Scientist: The target is a MORN repeat variant from Bhargavaea: MKMKSNELDLAYVLNNGENLENLEENWQDDLVLKPMEGSGGPTPFTGLAYELGEDGQTVLYYGTYEDGLPHGISVFIHPNGQIKNKATIFHGTGHGWSRQWNQQGRLVFLGEYIHGVSVRFREWDEAGNLKDEKTGPSETERAIIEQRMLAAKKNWPDEADGLSYDFLESKGWPAK

The starting nanobody, numbered sequentially along its chain, is: EVQLVESGGGLVQAGGSLRLSCVASGIMFSAFSMAWYRQPPGNERDWVATIKGIRTKYADSVKGRFTVSRDNAKNTLYLQMNSLEPEDTATYYCWDGFQNIWGQGTLVTVSS

Here is the predicted structure of the unmutated complex.
């Protein structure tokens, strides 16, 4: 069965990524660090990383990192090889579309996030019936989005120009 | 509304089990790090367990008895607590460290 578009081939992941077991993590601030040789301390990791299951062979997660934080793609994989979760991350928080599938490959969640805040979603039960839906953010959620957008523009000004989101315009749901 | 809500606490006899849940609304759980903390009566919050990706870490006092897991489809973090001891009595909180959001807590009381 083909993987969805914008997914990496698992052989490529294994050949080009770092095993997260070989990286250091500071769980208090969630930075992923590349160990330093010599007297300097570890430095923030930038690149592709993956995690293997208990068998040491099965890829159960891969994602991209920038300066120690998840940034770019994030993919979790069921032990049976089907994609479990797929999301786009902007410096540690979900930003863009997030999808989740059950072990039979059926989509059970499709949601859009802006700076980590849920703006809309659809959720289906195991039988494929629509279980819940959110069509837009609340006033409180909009305020949080605006606050985080300003912080992102301050911290990553060269990247923030691509973060504009016209939340007020209706957009169609993407293909599954 | 952006929040984390814990549930599943209660009174249990020593040696018993409980499963706590933490459901996020209005936000995506950090894809990478969620944690459980607990606050015993009259004490500070203590770290209990963290899940990052598929990896987990536990405080020494709970290792082997507690299991943290998550179900991204339900936007839910779990803490399975087995072989409970009176020292596990506390209010349990879930925490999303990337987003710096705490839940309101759920009380667990373990009687001897």
């Amino acid at each position: 069965m083909k993987m969805k578009s914008n997914e990496l081939d698992l052989a490529y992941v294994l050949n080009n990524g770092e095993n997260l077991e070989n990286l250091e993590e500071n769980w208090q601030d969630d930075l992923v660090l590349k160990p330093m040789e010599g007297s300097g301390g570890p430095t923030p990791f930038t690149g592709l990383a993956y995690e293997l299951g208990e068998d040491g062979q099965t890829v159960l997660y891969y994602g991209t990192y920038e300066d120690g934080l998840p940034h770019g793609i994030s993919v979790f994989i069921h032990p049976n090889g089907q994609i479990k979760n797929k999301a786009t991350i902007f410096h540690g928080t979900g930003h863009g579309w997030s999808r989740q599938w059950n072990q039979q490959g059926r989509l059970v969640f499709l949601g859009e996030y802006i700076h980590g805040v849920s703006v809309r979603f659809r959720e289906w039960d195991e039988a494929g019936n629509l279980k819940d839906e959110k069509t837009g953010p609340s006033e409180t959620e909009r305020a949080i989005i605006e606050q985080r957008m300003l912080a992102a523009k301050k911290n990553w000004p060269d990247e923030a120009d691509g973060l504009s989101y016209d939340f007020l315009e209706s957009k169609g749901w993407p293909a599954k | 509304e952006v929040q984390l809500v814990e549930s599943g606490g209660g009174l249990v006899q020593a040696g018993g089990s409980l499963r706590l849940s933490c459901v996020a609304s209005g936000i995506m759980f950090s894809a990478f790090s969620m944690a459980w903390y607990r606050q015993p009566p009259g004490n500070e919050r203590d770290w209990v367990a963290t899940i990052k990706g598929i990896r987990t870490k536990y405080a020494d006092s709970v290792k082997g008895r507690f299991t943290v897991s998550r179900d991204n489809a339900k936007n839910t973090l779990y803490l399975q607590m087995n072989s409970l001891e009176p020292e596990d009595t506390a209010t349990y909180y879930c925490w999303d460290g990337f987003q710096n959001i705490w839940g309101q807590g759920t009380l667990v009381t373990v009687s001897s």

All structures and binding outcomes here are computed predictions, not assay measurements.

Would M28K/F32N/F98E/Q99W be a step backward for this binder?

Colleague: Yes, predicted binding worsens sharply. In the starting design, our baseline, binder M28 rests against target G94 and Y113, and the two phenylalanines against target P70 and L69. Binder Q99 hydrogen-bonds to target R148. Making hydrophobic contacts polar could be costly, but the variant has no reliable pose to confirm that.

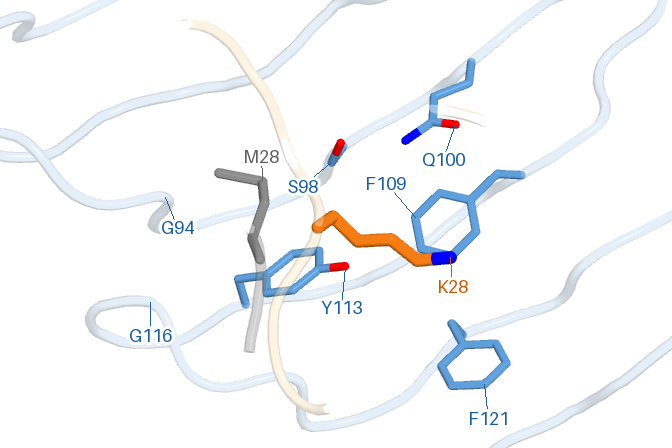
M28K overlaid on the earlier pose near target G94 and Y113, with the old side chain gray, the new orange and target residues blue. Each close-up shows one of several predicted models, with close polar atoms joined by dashes; some don't hold up in repeat predictions, and the text doesn't count them.

Scientist: Is binding better after F29S/A31V/I54V/F98Y, or not?

Colleague: Not better. It's predicted to be worse. In the baseline, binder A31 meets target I89, and binder I54 lies against target E51, L60 and F76. Valine might crowd the first site and underfill the second, though the variant's placement is too uncertain to tell.

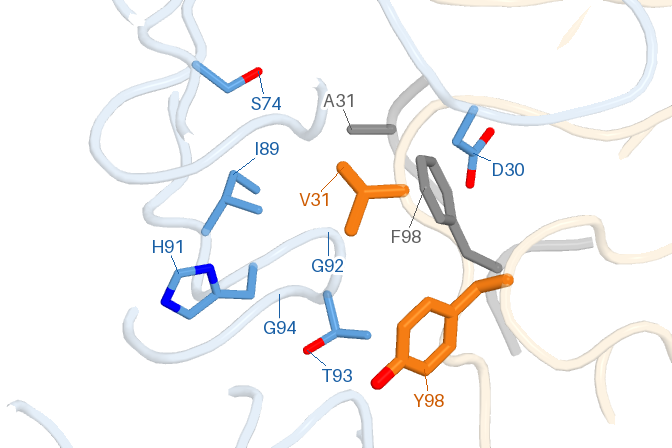
F98Y and A31V, with target D30, I89 and T93.

Scientist: Is A31L/K52R/R55N/F98L predicted to bind more strongly?

Colleague: No, more weakly. Baseline K52 forms salt bridges with target E25 and D30, and baseline R55 with target E25 and E51. Asparagine removes a positive charge facing this acidic patch. That may matter, but there is no dependable new pose to check.

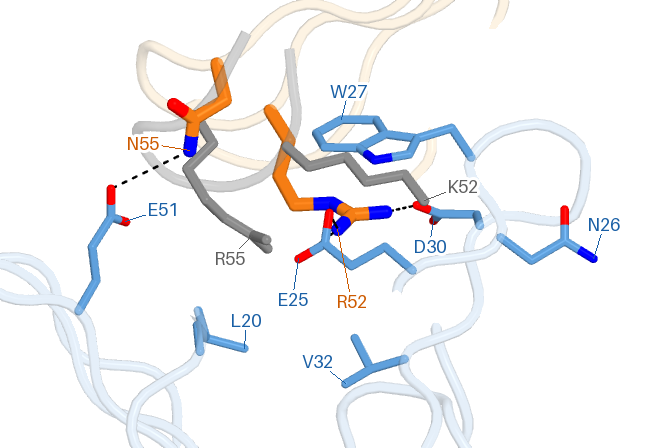
K52R and R55N, with target E25, D30 and E51.

Scientist: What's the likely effect of T50A/F98R/Q99T?

Colleague: A predicted loss in binding. Binder R98 gains a salt bridge to target D30, and binder A50 meets target W27. However, shortening binder Q99 gives up contact with target T93 and the hydrogen bond to target R148, which may outweigh those gains.

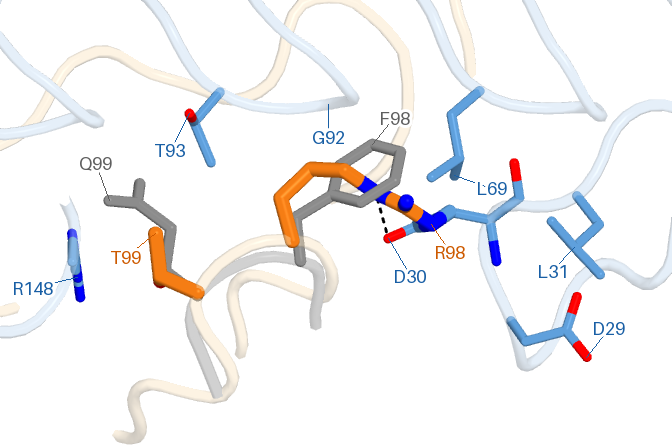
F98R and Q99T, with target D30, L69 and R148.

Scientist: Rate F32Y/G53R: helps, hurts, or neutral?

Colleague: Helps, by prediction, so both replacements enter the baseline. Where glycine offers no side chain, binder R53 reaches from CDR2 to form salt bridges with target E25 and E51 and lie against L20, Y61 and F76. Arginine's long stem and charged tip plausibly suit this mixed hydrophobic and acidic surface. Binder Y32 keeps target P70 and adds D30, while binder I54 loses its backbone hydrogen bond to target E51.

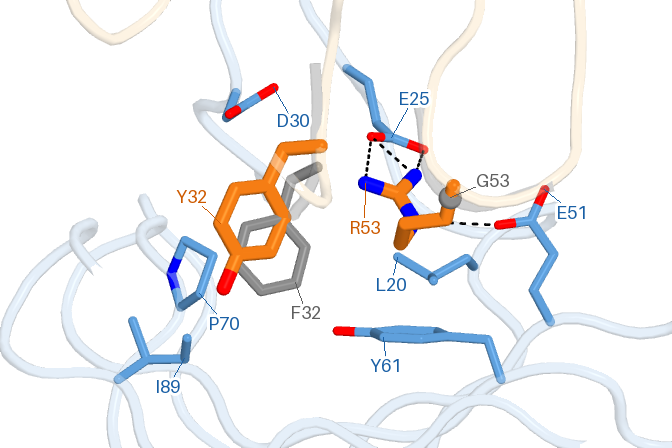
F32Y and G53R, with target E25, E51, Y61 and P70.

Scientist: What happens to binding in the Y32N/F98Y/Q99R variant?

Colleague: It's expected to stay put, and the baseline stands. Binder position 32 loses target P70, and position 99 its bond to target R148. Binder Y98 may compensate by hydrogen-bonding to the backbone of target H91, as may new framework contacts.

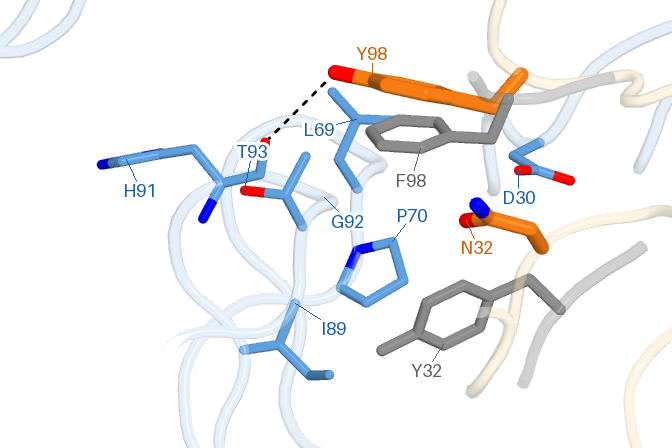
F98Y and Y32N, with target D30, P70 and H91.

Scientist: Would G26S/Y32F be a step backward?

Colleague: No, the prediction is more like standing still, and neither is kept. Binder S26 trades a backbone hydrogen bond with target S118 for contact with target E141. Binder F32 retains target P70 and adds F76, so the exchanges may cancel.

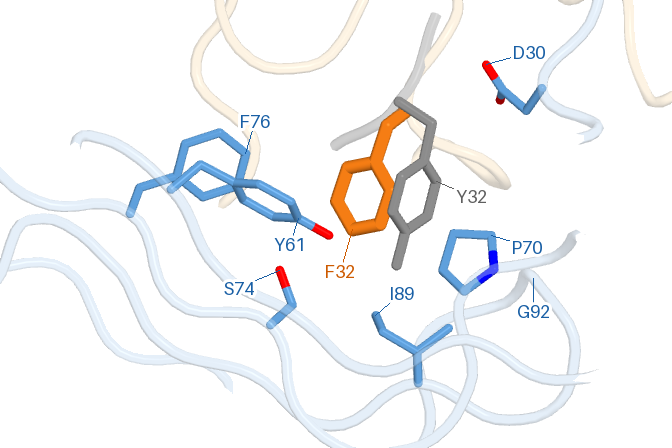
Y32F, with target D30, P70 and F76.

Scientist: Is binding better after Y32F/R53G/Q99N, or not?

Colleague: It's predicted to be far worse. Removing binder R53 erases its salt bridges to target E25 and E51 and most of its packing. Binder N99 still bonds to target R148. Binder F32 loses target P70, but that replacement is tolerated in the previous trial, making the missing arginine the likeliest cause.

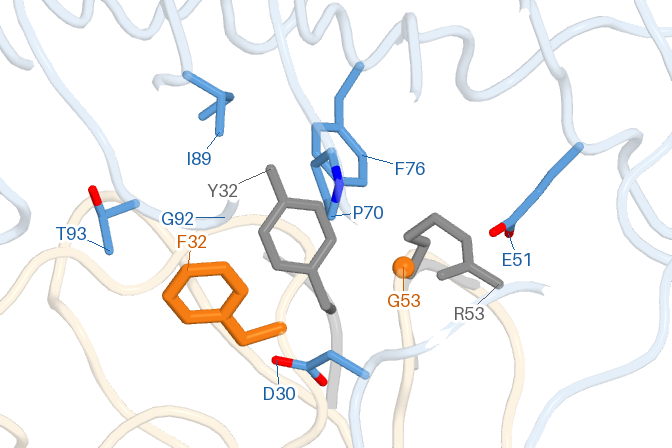
Y32F and R53G, with target D30, E51 and F76.

Scientist: Is Y32H/R53G/I54V/F98Y predicted to bind more strongly?

Colleague: No, much more weakly, and its position on the target is unresolved. It again lacks binder R53 and also shortens neighboring I54. Both contact target E51 and F76 in the baseline, so weakening that patch is a plausible explanation.

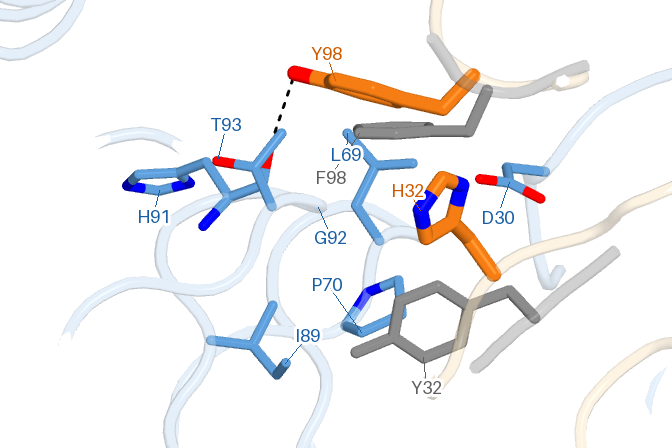
F98Y and Y32H, with target P70, G92 and T93.

Scientist: What's the likely effect of S30N/S33D/G97A/F98I?

Colleague: A gain in modelled binding, and all four carry forward. Binder I98 fits against target D30, P70 and G92, where phenylalanine meets G92 and T93. Binder Y32 picks up target T93, and binder I54 regains its backbone bond to target E51. Yet binder D33 loses serine's hydrogen bonds to target D30 and puts acid near acid, so not every replacement necessarily helps.

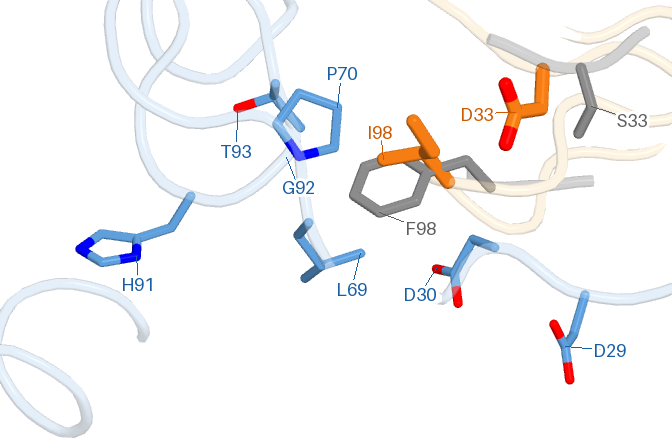
F98I and S33D, with target D30, P70 and G92.

Scientist: Rate Y32F/T50L: helps, hurts, or neutral?

Colleague: Hurts, in the prediction. Each replacement removes a hydroxyl. In this baseline, binder Y32 hydrogen-bonds to the backbone of target G94, and binder T50 to that of target W27. The new side chains still make contact but lose those bonds, which may explain the decline.

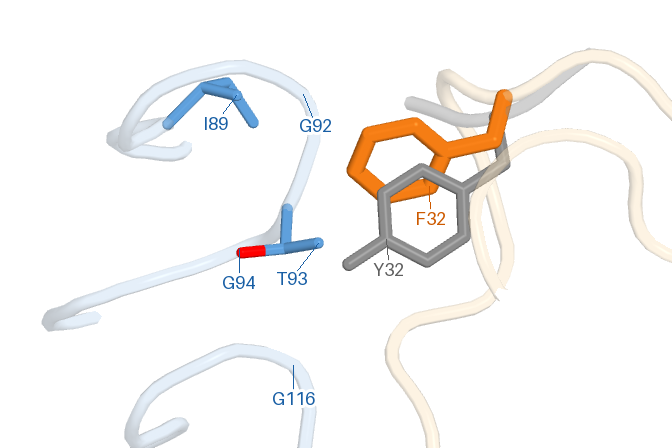
Y32F, with target G92, T93 and G94.

Scientist: What happens to binding with A31D/T56L/I98Y?

Colleague: It's predicted to go up, making this the baseline. The pose shifts, and binder D31 forms a salt bridge with target K84 and touches F76, whereas alanine only grazes target I89. Binder Y98 leaves isoleucine's site for target A87, I89, G94 and Y113, hydrogen-bonding to the backbones of target T88 and G94. Tyrosine's broad ring and polar tip seem suited to that surface. These gains apparently outweigh binder G26's lost bond to target S118. Binder L56 makes no lasting contact.

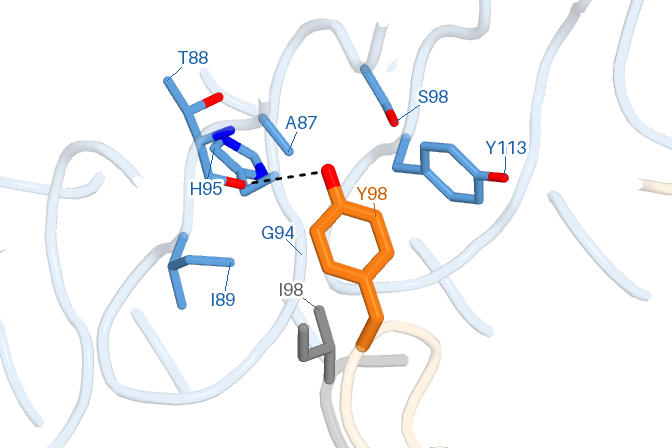
I98Y, with the old binder overlaid on the new pose, near target T88, I89 and Y113.

Scientist: Would I27L/N30T/I54V be a step backward?

Colleague: Yes, computed binding worsens. Binder V54, a carbon shorter, loses target F76 and the backbone bond to target E51. Binder L27 only brushes target Y113, which isoleucine sits against, and binder position 30 stays peripheral. Looser packing at either site could be responsible.

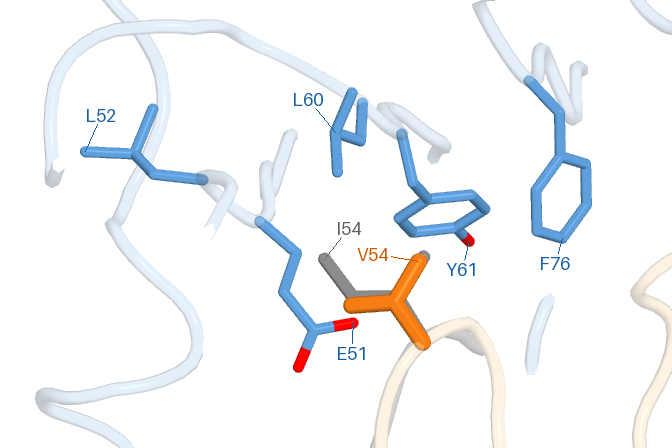
I54V, with target E51, L60 and F76.

Scientist: Is binding better after N30T/D31R/R55K/K57Y, or not?

Colleague: Far worse, by prediction, and the pose is different. Reversing binder D31's charge removes its salt bridge with target K84, and the arginine pairs with target D30 instead. Binder Y57 also loses lysine's contact with target W27. The new salt bridge seems a poor substitute for the old arrangement.

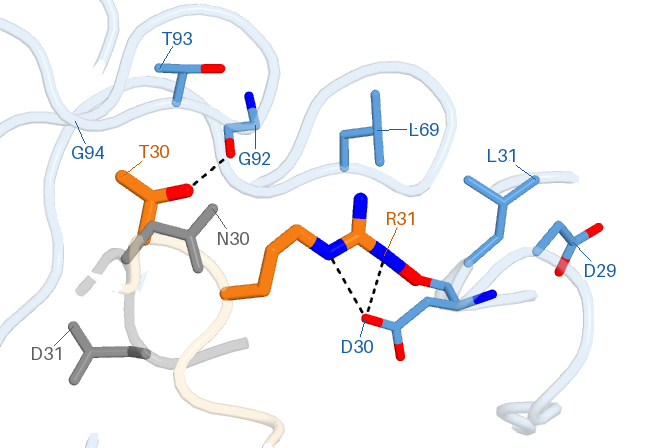
D31R and N30T, with the old binder overlaid on the new pose, near target D30, L69 and G92.

Scientist: Is K52R/R53S/I54M/R55K predicted to bind more strongly?

Colleague: No, more weakly. Binder R52 takes over the salt bridges to target E25 and E51, giving up D30, and binder K55 adds one to target E21. But binder S53 keeps only target F76, and binder M54 scarcely reaches target L60. This suggests that charge pairing cannot replace the loop's packing.

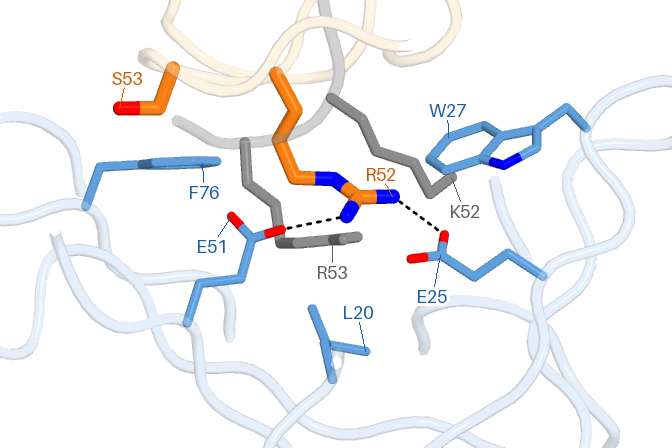
R53S and K52R, with the old binder overlaid on the new pose, near target E25, E51 and F76.

Scientist: What's the likely effect of Y32H/R53Y/I54L/R55I?

Colleague: A large predicted loss. CDR2 gives up two positive charges, including binder R53, whose salt bridges to target E25 and E51 tyrosine cannot reproduce. Without a trustworthy pose, that explanation remains tentative.

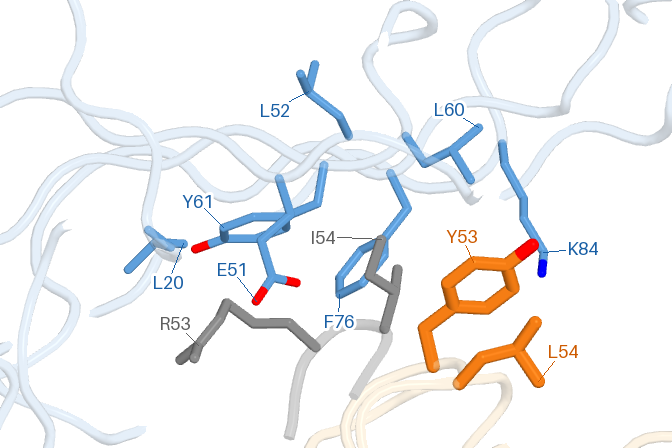
R53Y and I54L overlaid on the earlier pose, near target E51, L60 and F76.

Scientist: Rate I27F/D31Q: helps, hurts, or neutral?

Colleague: Hurts predicted binding. Uncharged binder Q31 exchanges the salt bridge with target K84 for a hydrogen bond to target N85, and bulkier binder F27 only skims target Y113. The pose shifts and binder K52 loses its bridge to target D30, so the cost may extend beyond the replaced positions.

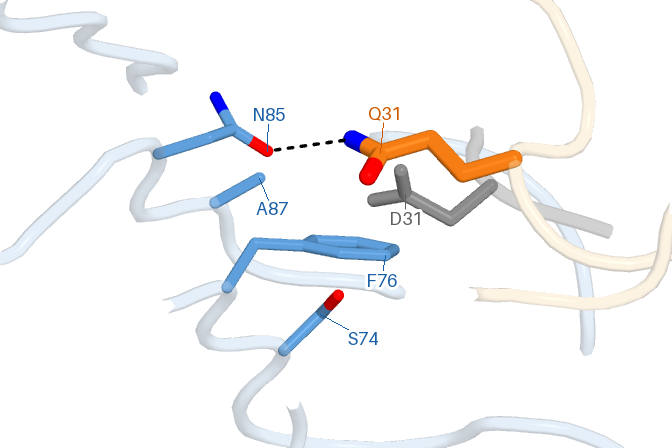
D31Q, with the old binder overlaid on the new pose, near target F76 and N85.

Scientist: Which design comes out best overall?

Colleague: The one carrying S30N/A31D/F32Y/S33D/G53R/T56L/G97A/F98Y. It has a confidently modelled interface and is predicted to bind far better than the start: EVQLVESGGGLVQAGGSLRLSCVASGIMFNDYDMAWYRQPPGNERDWVATIKRIRLKYADSVKGRFTVSRDNAKNTLYLQMNSLEPEDTATYYCWDAYQNIWGQGTLVTVSS

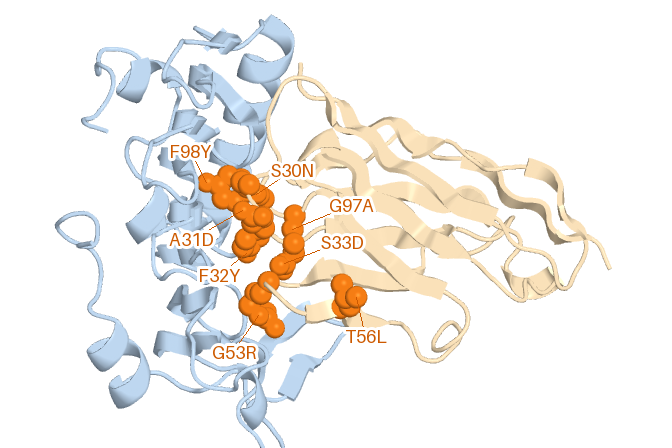
The final complex, with the target pale blue, the binder pale orange and side chains that differ from the start as orange spheres.

Scientist: So what does this target want from a binder?

Colleague: The predictions favor a CDR2 that combines positive charge with close packing: binder K52 pairing with target D30, binder R53 spanning target E25, E51 and nearby aromatic rings, and binder I54 against target L60 and F76. In CDR1, they favor isoleucine at 27 against target Y113, an acid at 31 facing target K84, and tyrosine at 32 over target P70 and I89. In CDR3, they favor glutamine at 99 near target R148 and tyrosine at 98 across target I89 and Y113, though that tyrosine accompanies a gain only alongside A31D/T56L.

Because the replacements come in groups, these individual preferences are inferences. The predictions argue against removing binder R53, shortening I54, neutralizing or reversing D31, stripping the hydroxyls from Y32 and T50 together, or accepting a new salt bridge at the expense of existing packing.